# Side-chain swaps in a nanobody against Sigma-70 region 2

The target is Sigma-70 region 2, from Actinomycetes.

Target sequence: MGDLDEAASVFTGVRPRLFGIAYRMLGSASEADGLLQDVWLRWQATDRSVVDNPGAFLATTTTRLAIDELRSARARRETYVGPWLRSRSTPARTRSWVPSAGRRWNSRS

Starting nanobody (numbered sequentially, not by an antibody scheme): EVQLVESGGGLVQAGESLRLSCAASGSISDSDVVGWYRQPPGKQREGVAAIVGEDNTHYAESVKGRFAISKANAKNTVYLQMNSLRPEDTAVYYCKVIRRASAYWGQGTQVTVSS

Every structure and binding effect described here is computed, and none is measured.

## Binder residues around target Asp38, Arg42 and Arg64

The first mutant is K96V. Lys96, in the binder's CDR3, forms a salt bridge with target Asp38. When you put K96V into the binder, predicted affinity falls sharply. The mutant has no reliable docking pose, so there are no new contacts to read. A likely problem is that valine offers neither charge nor a hydrogen-bonding group to the acidic side chain opposite. The starting design remains the incumbent, meaning the best so far.

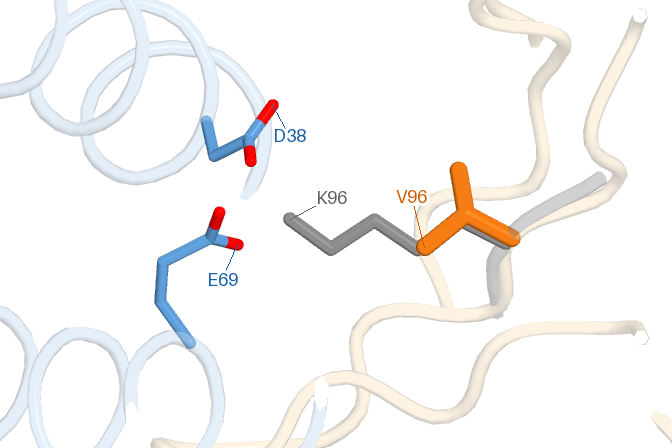
K96V overlaid on the earlier pose near target Asp38 and Glu69, with the old side chain gray, the new one orange and target residues blue. The close-ups each come from a single predicted structure, whose polar contacts are dashed; some don't hold up in repeat predictions, and the text doesn't count them.

V33Y changes a CDR1 valine that rests against target Leu41 and Arg42. If this swap goes ahead, the incumbent is predicted to be the better binder by far. The model cannot place the mutant with confidence. Tyrosine is much larger than valine, and its ring may not fit against this stretch of target helix.

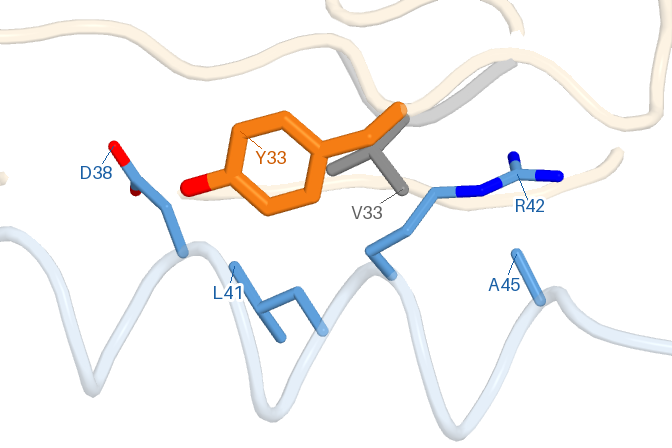
V33Y overlaid on the earlier pose, with target Asp38, Leu41, Arg42 and Ala45.

Back in CDR3, A101G removes the methyl group of an alanine that packs against target Arg64. In the model, this renders the binder less sticky toward the target, and its pose becomes uncertain. Lost packing could be responsible, as could extra freedom in the loop backbone.

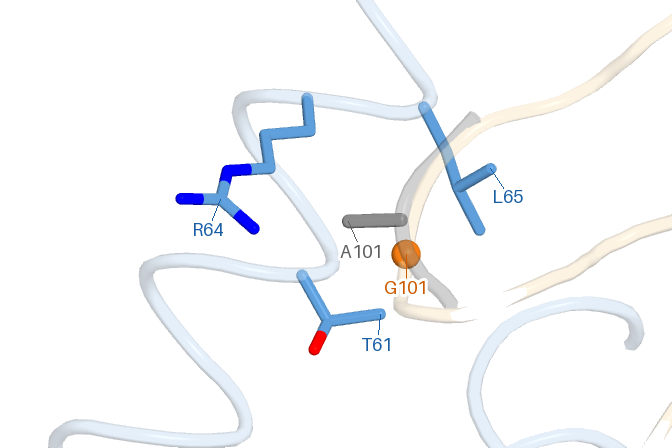
A101G beside target Thr61, Arg64 and Leu65.

V33T revisits the binder valine that lies on target Leu41 and Arg42. Relative to the incumbent, predicted binding deteriorates badly, and no trustworthy pose emerges. Threonine has nearly the shape of valine, with a hydroxyl in place of one methyl, so bulk cannot explain this one. Together with the tyrosine result, it suggests that the position needs a side chain that is both small and nonpolar.

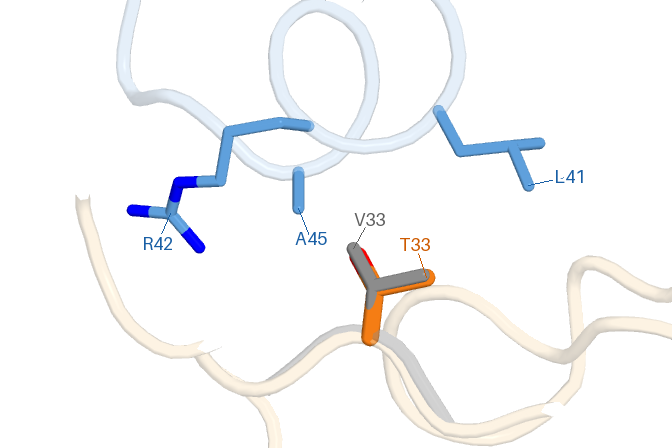
V33T overlaid on the earlier pose, with target Leu41, Arg42 and Ala45.

K96H puts histidine in place of the lysine that pairs with target Asp38. Where this swap is made, computed affinity is roughly preserved. However, the binder docks differently, and His96 keeps no consistent contact with the target. The salt bridge therefore seems dispensable in at least one other pose. Histidine's polarity may be why it is tolerated where valine is not, but the contacts do not settle that. The incumbent keeps its lysine.

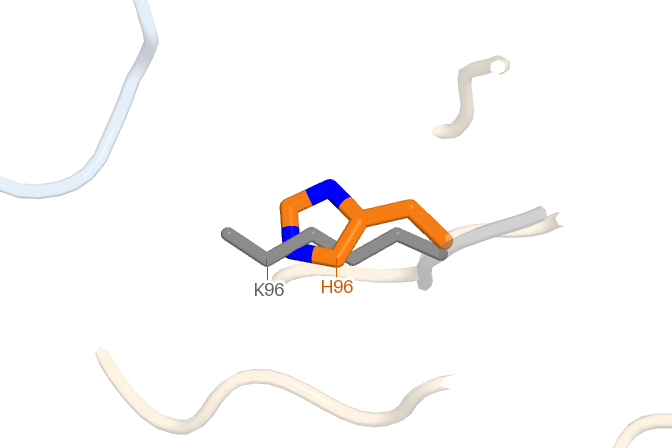
K96H with the old binder laid onto the new pose, and no target residue close enough to draw.

## The CDR3 loop and a position in CDR2

S102G trims a CDR3 serine that only grazes target Leu65 and Asp68. The predicted verdict is beneficial, and this mutant becomes the incumbent. Gly102 still just brushes Asp68, but the pose shifts, and the backbone of binder Ile98 gains a hydrogen bond to target Arg42. The binder also gives up the backbone bond from Arg100 to that same arginine, the packing of Ala101 on target Arg64, and that of Val52 on target Gln44. Since glycine adds no contact itself, my guess is that it lets the loop settle into a more favorable shape.

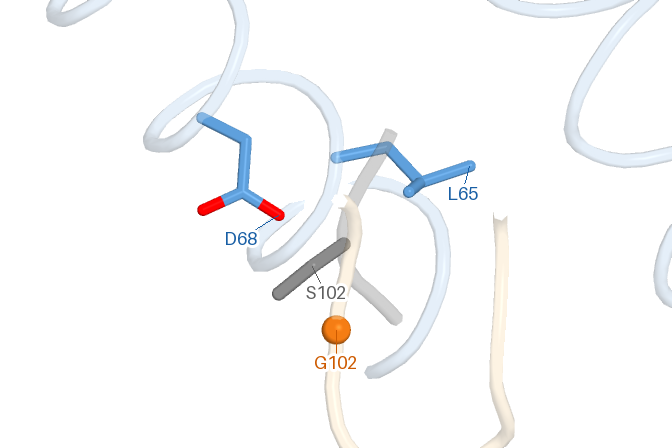
S102G beside target Leu65 and Asp68.

I98W acts on a well-connected CDR3 residue. Ile98 packs against target Asp38, Arg42 and Leu65, besides making that backbone bond to Arg42. When you put tryptophan there, predicted affinity drops steeply, and the model finds no convincing way to dock the mutant. With target side chains on several sides, there is probably too little room for an indole.

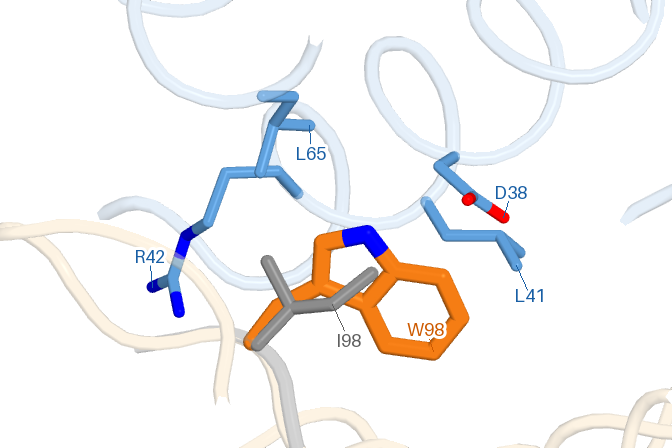
I98W overlaid on the earlier pose, among target Asp38, Leu41, Arg42 and Leu65.

Y59F removes the hydroxyl from a CDR2 tyrosine that has only a glancing contact with the target's Trp105. If it goes ahead, the incumbent is expected to be about matched as a binder. Phe59 makes no lasting contact, the pose moves, and binder Ala103 stops packing on target Asp68. The hydroxyl apparently contributes little, and the swap is not carried forward.

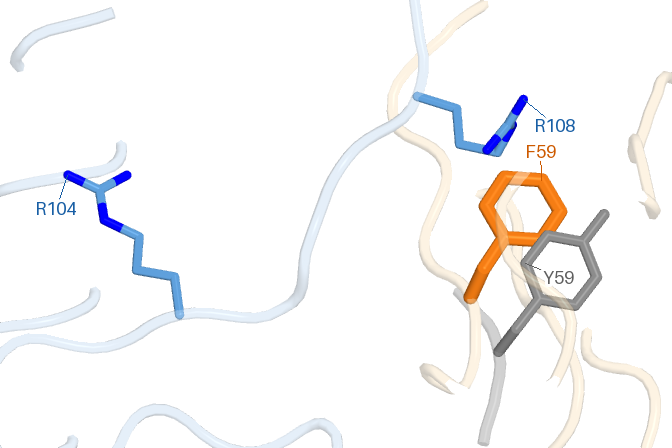
Y59F near target Arg104 and Arg108.

A103S adds a hydroxyl to a CDR3 alanine that packs on target Asp68 and hydrogen bonds to it through the backbone. As modelled, this makes the binder stickier toward the target, so it joins S102G in the incumbent. Ser103 keeps the backbone bond and adds a side-chain hydrogen bond to Asp68. A carboxylate is a good acceptor for a hydroxyl, and serine likely supplies this second bond with hardly any extra bulk.

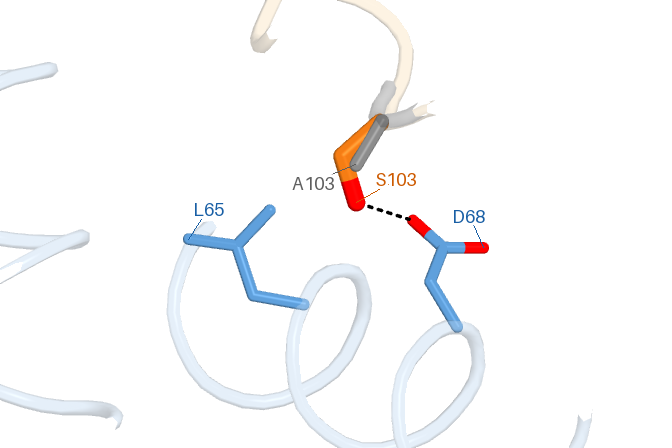
A103S beside target Leu65 and Asp68.

I98F tries another replacement for the isoleucine seated among target Asp38, Arg42 and Leu65. Compared with the incumbent, computed binding deteriorates severely, and the mutant lacks a dependable pose. Phenylalanine is smaller than tryptophan and entirely nonpolar, yet it fares as poorly. The site seems to suit a branched aliphatic side chain better than a broad, rigid ring.

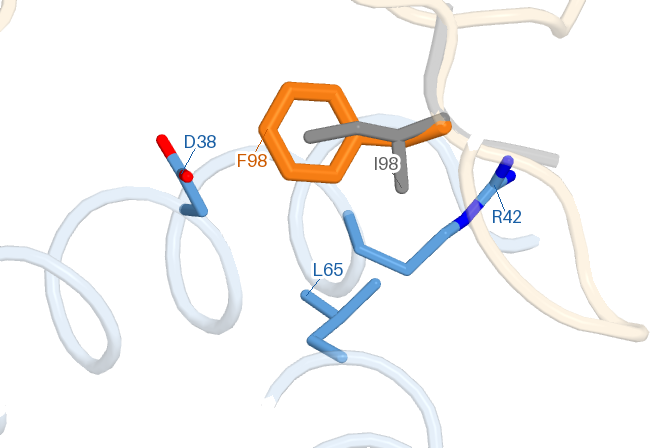
I98F overlaid on the earlier pose, with target Asp38, Arg42 and Leu65.

S103N replaces the serine that holds target Asp68 through both backbone and side chain. Where this swap is made, predicted affinity slips a long way. Asn103 makes neither bond and only skims target Leu65, Asp68 and Glu69. Binder Arg45 also loses its hydrogen bond to target Ser72, and Ile98 its packing on target Arg42. In exchange, binder Ala50 packs on target Leu41 and binder His58 bonds to target Gln44, which evidently does not compensate. Asparagine can donate hydrogen bonds, but it is probably too large to sit where alanine and serine do.

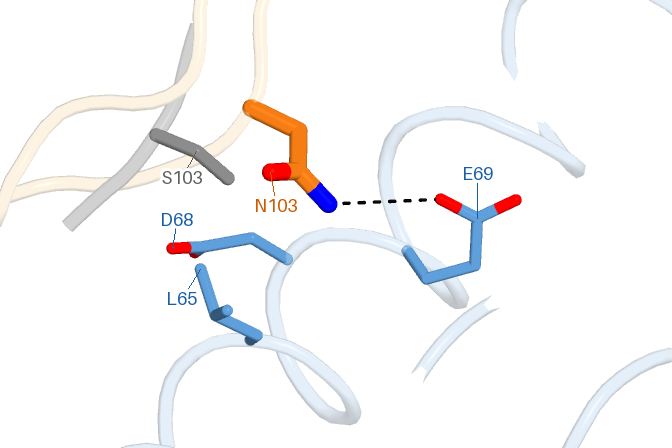
S103N with target Leu65, Asp68 and Glu69.

## CDR2, CDR3 and CDR1 along the target surface

D55E lengthens a CDR2 aspartate that sits just within reach of target Arg108. The computed verdict is inconsequential. Glu55 packs on target Ser109, while in the framework binder Gln44 gains a hydrogen bond to target Ser28 and Tyr94 gains packing on target Arg76. These additions bring no clear predicted gain, so a longer contact list is not enough to judge a mutant by. The incumbent keeps Asp55.

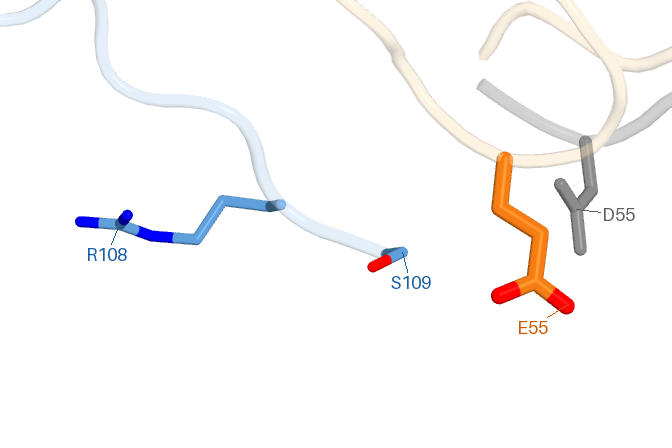
D55E near target Arg108 and Ser109.

K96V now comes up in the background of S102G and A103S, where binder Lys96 still forms its salt bridge with target Asp38. When you put the valine into this binder, predicted affinity again falls heavily, with no credible pose. The two neighboring loop changes do not rescue it, which fits the idea that a short, nonpolar side chain is a poor partner for Asp38.

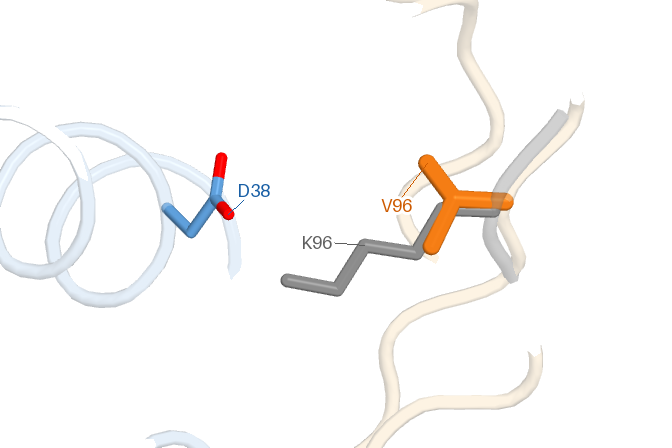
K96V overlaid on the earlier pose, opposite target Asp38.

V52I adds one carbon to a CDR2 valine that, in the incumbent, packs only on target Ala45. If it goes ahead, the incumbent is predicted to be outperformed, so this mutant takes its place. Ile52 keeps Ala45 and also reaches target Leu41. Elsewhere, binder Tyr94 gains packing on target Arg76, and binder Arg100 on target Phe57. Leu41 and Ala45 lie one helical turn apart and form a small hydrophobic patch, which isoleucine probably covers more fully.

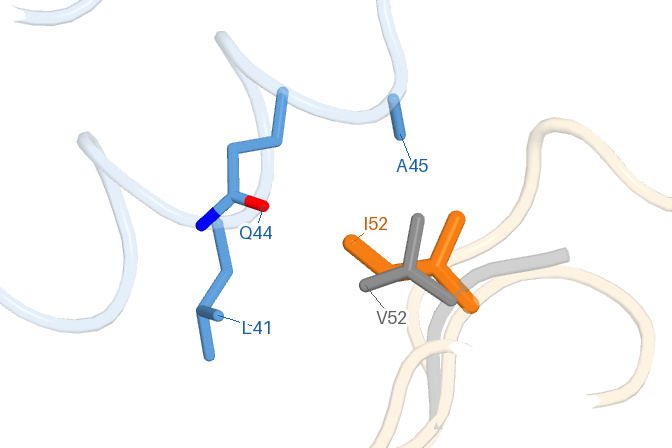
V52I with target Leu41, Gln44 and Ala45.

S31R puts a long, charged side chain into CDR1, where Ser31 hydrogen bonds to target Arg42 through its backbone. In the prediction, this leaves the binder about as sticky as before. Arg31 keeps the backbone bond and packs against target Asp47, without forming a salt bridge. The useful contact here probably does not depend much on the side chain, and the serine stays.

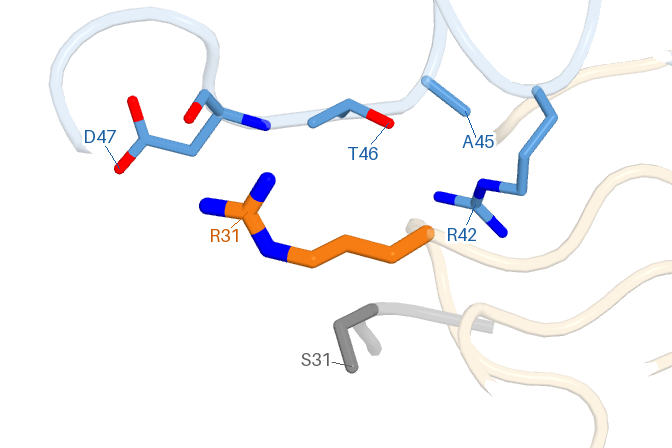
S31R near target Arg42, Ala45, Thr46 and Asp47.

Next door, D32Q neutralizes a CDR1 aspartate that makes only marginal contact with target Arg42. Against the incumbent, predicted binding deteriorates greatly. Gln32 has no stable target contact, and binder Arg100 comes off target Phe57. The contacts hardly explain a loss this large. Asp32 may attract Arg42 at a distance or help shape the binder's loops, but both ideas are conjecture.

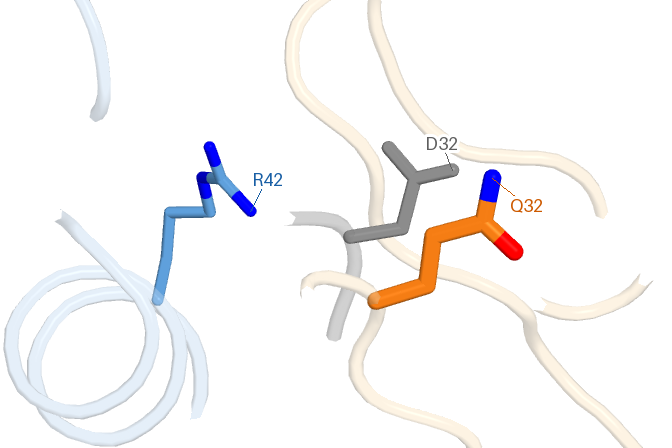
D32Q beside target Arg42.

I52Y places an aromatic ring where the binder's isoleucine covers target Leu41 and Ala45. Where it is made, modelled affinity declines. Tyr52 packs on target Gln44 and Ala45 but no longer on Leu41, and binder Asn56 loses its hydrogen bond to target Gln44. The modest step from valine to isoleucine seems to fill the available space, whereas a ring likely overshoots and disturbs its neighbor.

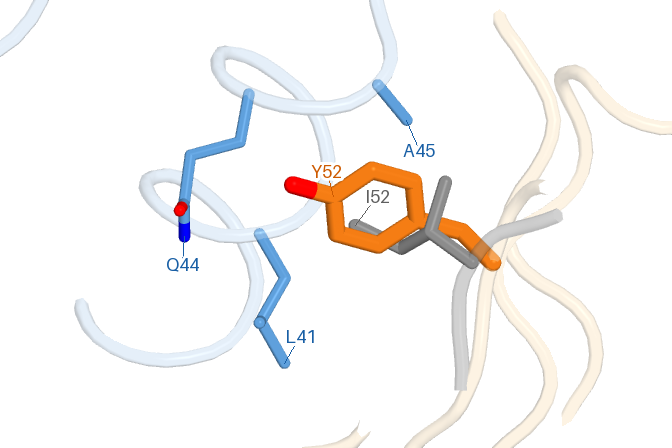
I52Y with target Leu41, Gln44 and Ala45.

H58E introduces an acid at the CDR2 histidine that rests on target Leu41. The predicted verdict is detrimental. Glu58 packs on the target's Trp105 instead, and three framework contacts disappear: binder Gln39 with target Arg76, binder Gln44 with target Glu31, and binder Arg45 with target Ser72. A carboxylate is probably a poorer cover for leucine than a histidine ring, and the distant losses suggest that the binder seats less well overall.

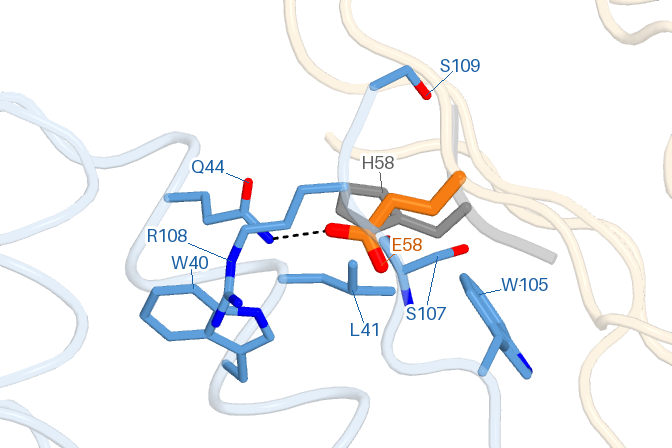
H58E with target Trp40, Leu41, Gln44, Trp105 and Arg108.

## The whole interface

The best design carries V52I, S102G and A103S. It is predicted to bind far better than the starting nanobody, and its interface is modelled with confidence.

Final sequence: EVQLVESGGGLVQAGESLRLSCAASGSISDSDVVGWYRQPPGKQREGVAAIIGEDNTHYAESVKGRFAISKANAKNTVYLQMNSLRPEDTAVYYCKVIRRAGSYWGQGTQVTVSS

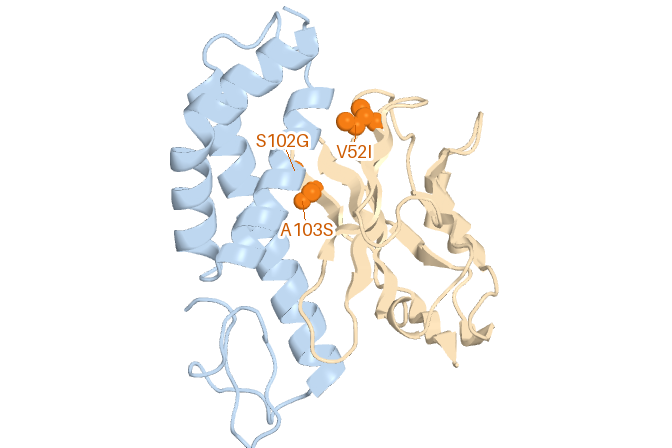
The final complex, with the target pale blue, the binder pale orange and the side chains that differ from the start as orange spheres.

On the target helix running from Asp38 to Ala45, the predictions favor compact, close-fitting side chains. Binder Val33, Ile52 and His58 share target Leu41, while Ile98 sits between target Asp38, Arg42 and Leu65. Target Arg42 also takes backbone hydrogen bonds from binder Ser31 and Ile98. Lysine at binder position 96 supplies the salt bridge to Asp38, and histidine matches it only in a different pose.

Around target Asp68, the models favor a small hydrogen-bond donor, serine, at binder position 103, with glycine before it. The framework adds contacts that no swap tests directly: binder Tyr37 with target Asp38, Gln44 with target Ser30 and Glu31, Arg45 with target Glu69 and Ser72, Trp105 with target Ser72, and Gln39 and Tyr94 with target Arg76.

The predictions argue against the aromatic rings tried at binder positions 33, 52 and 98, and against threonine at 33, valine at 96, glutamate at 58 and asparagine at 103. They also favor keeping Asp32 despite its faint contact, and Ala101, though that position is tested only before the pose shifts. The swaps at 31, 55 and 59 make little predicted difference. Overall, the models reward changes of about one heavy atom that refine the existing fit, provided the chemistry suits the target residue opposite.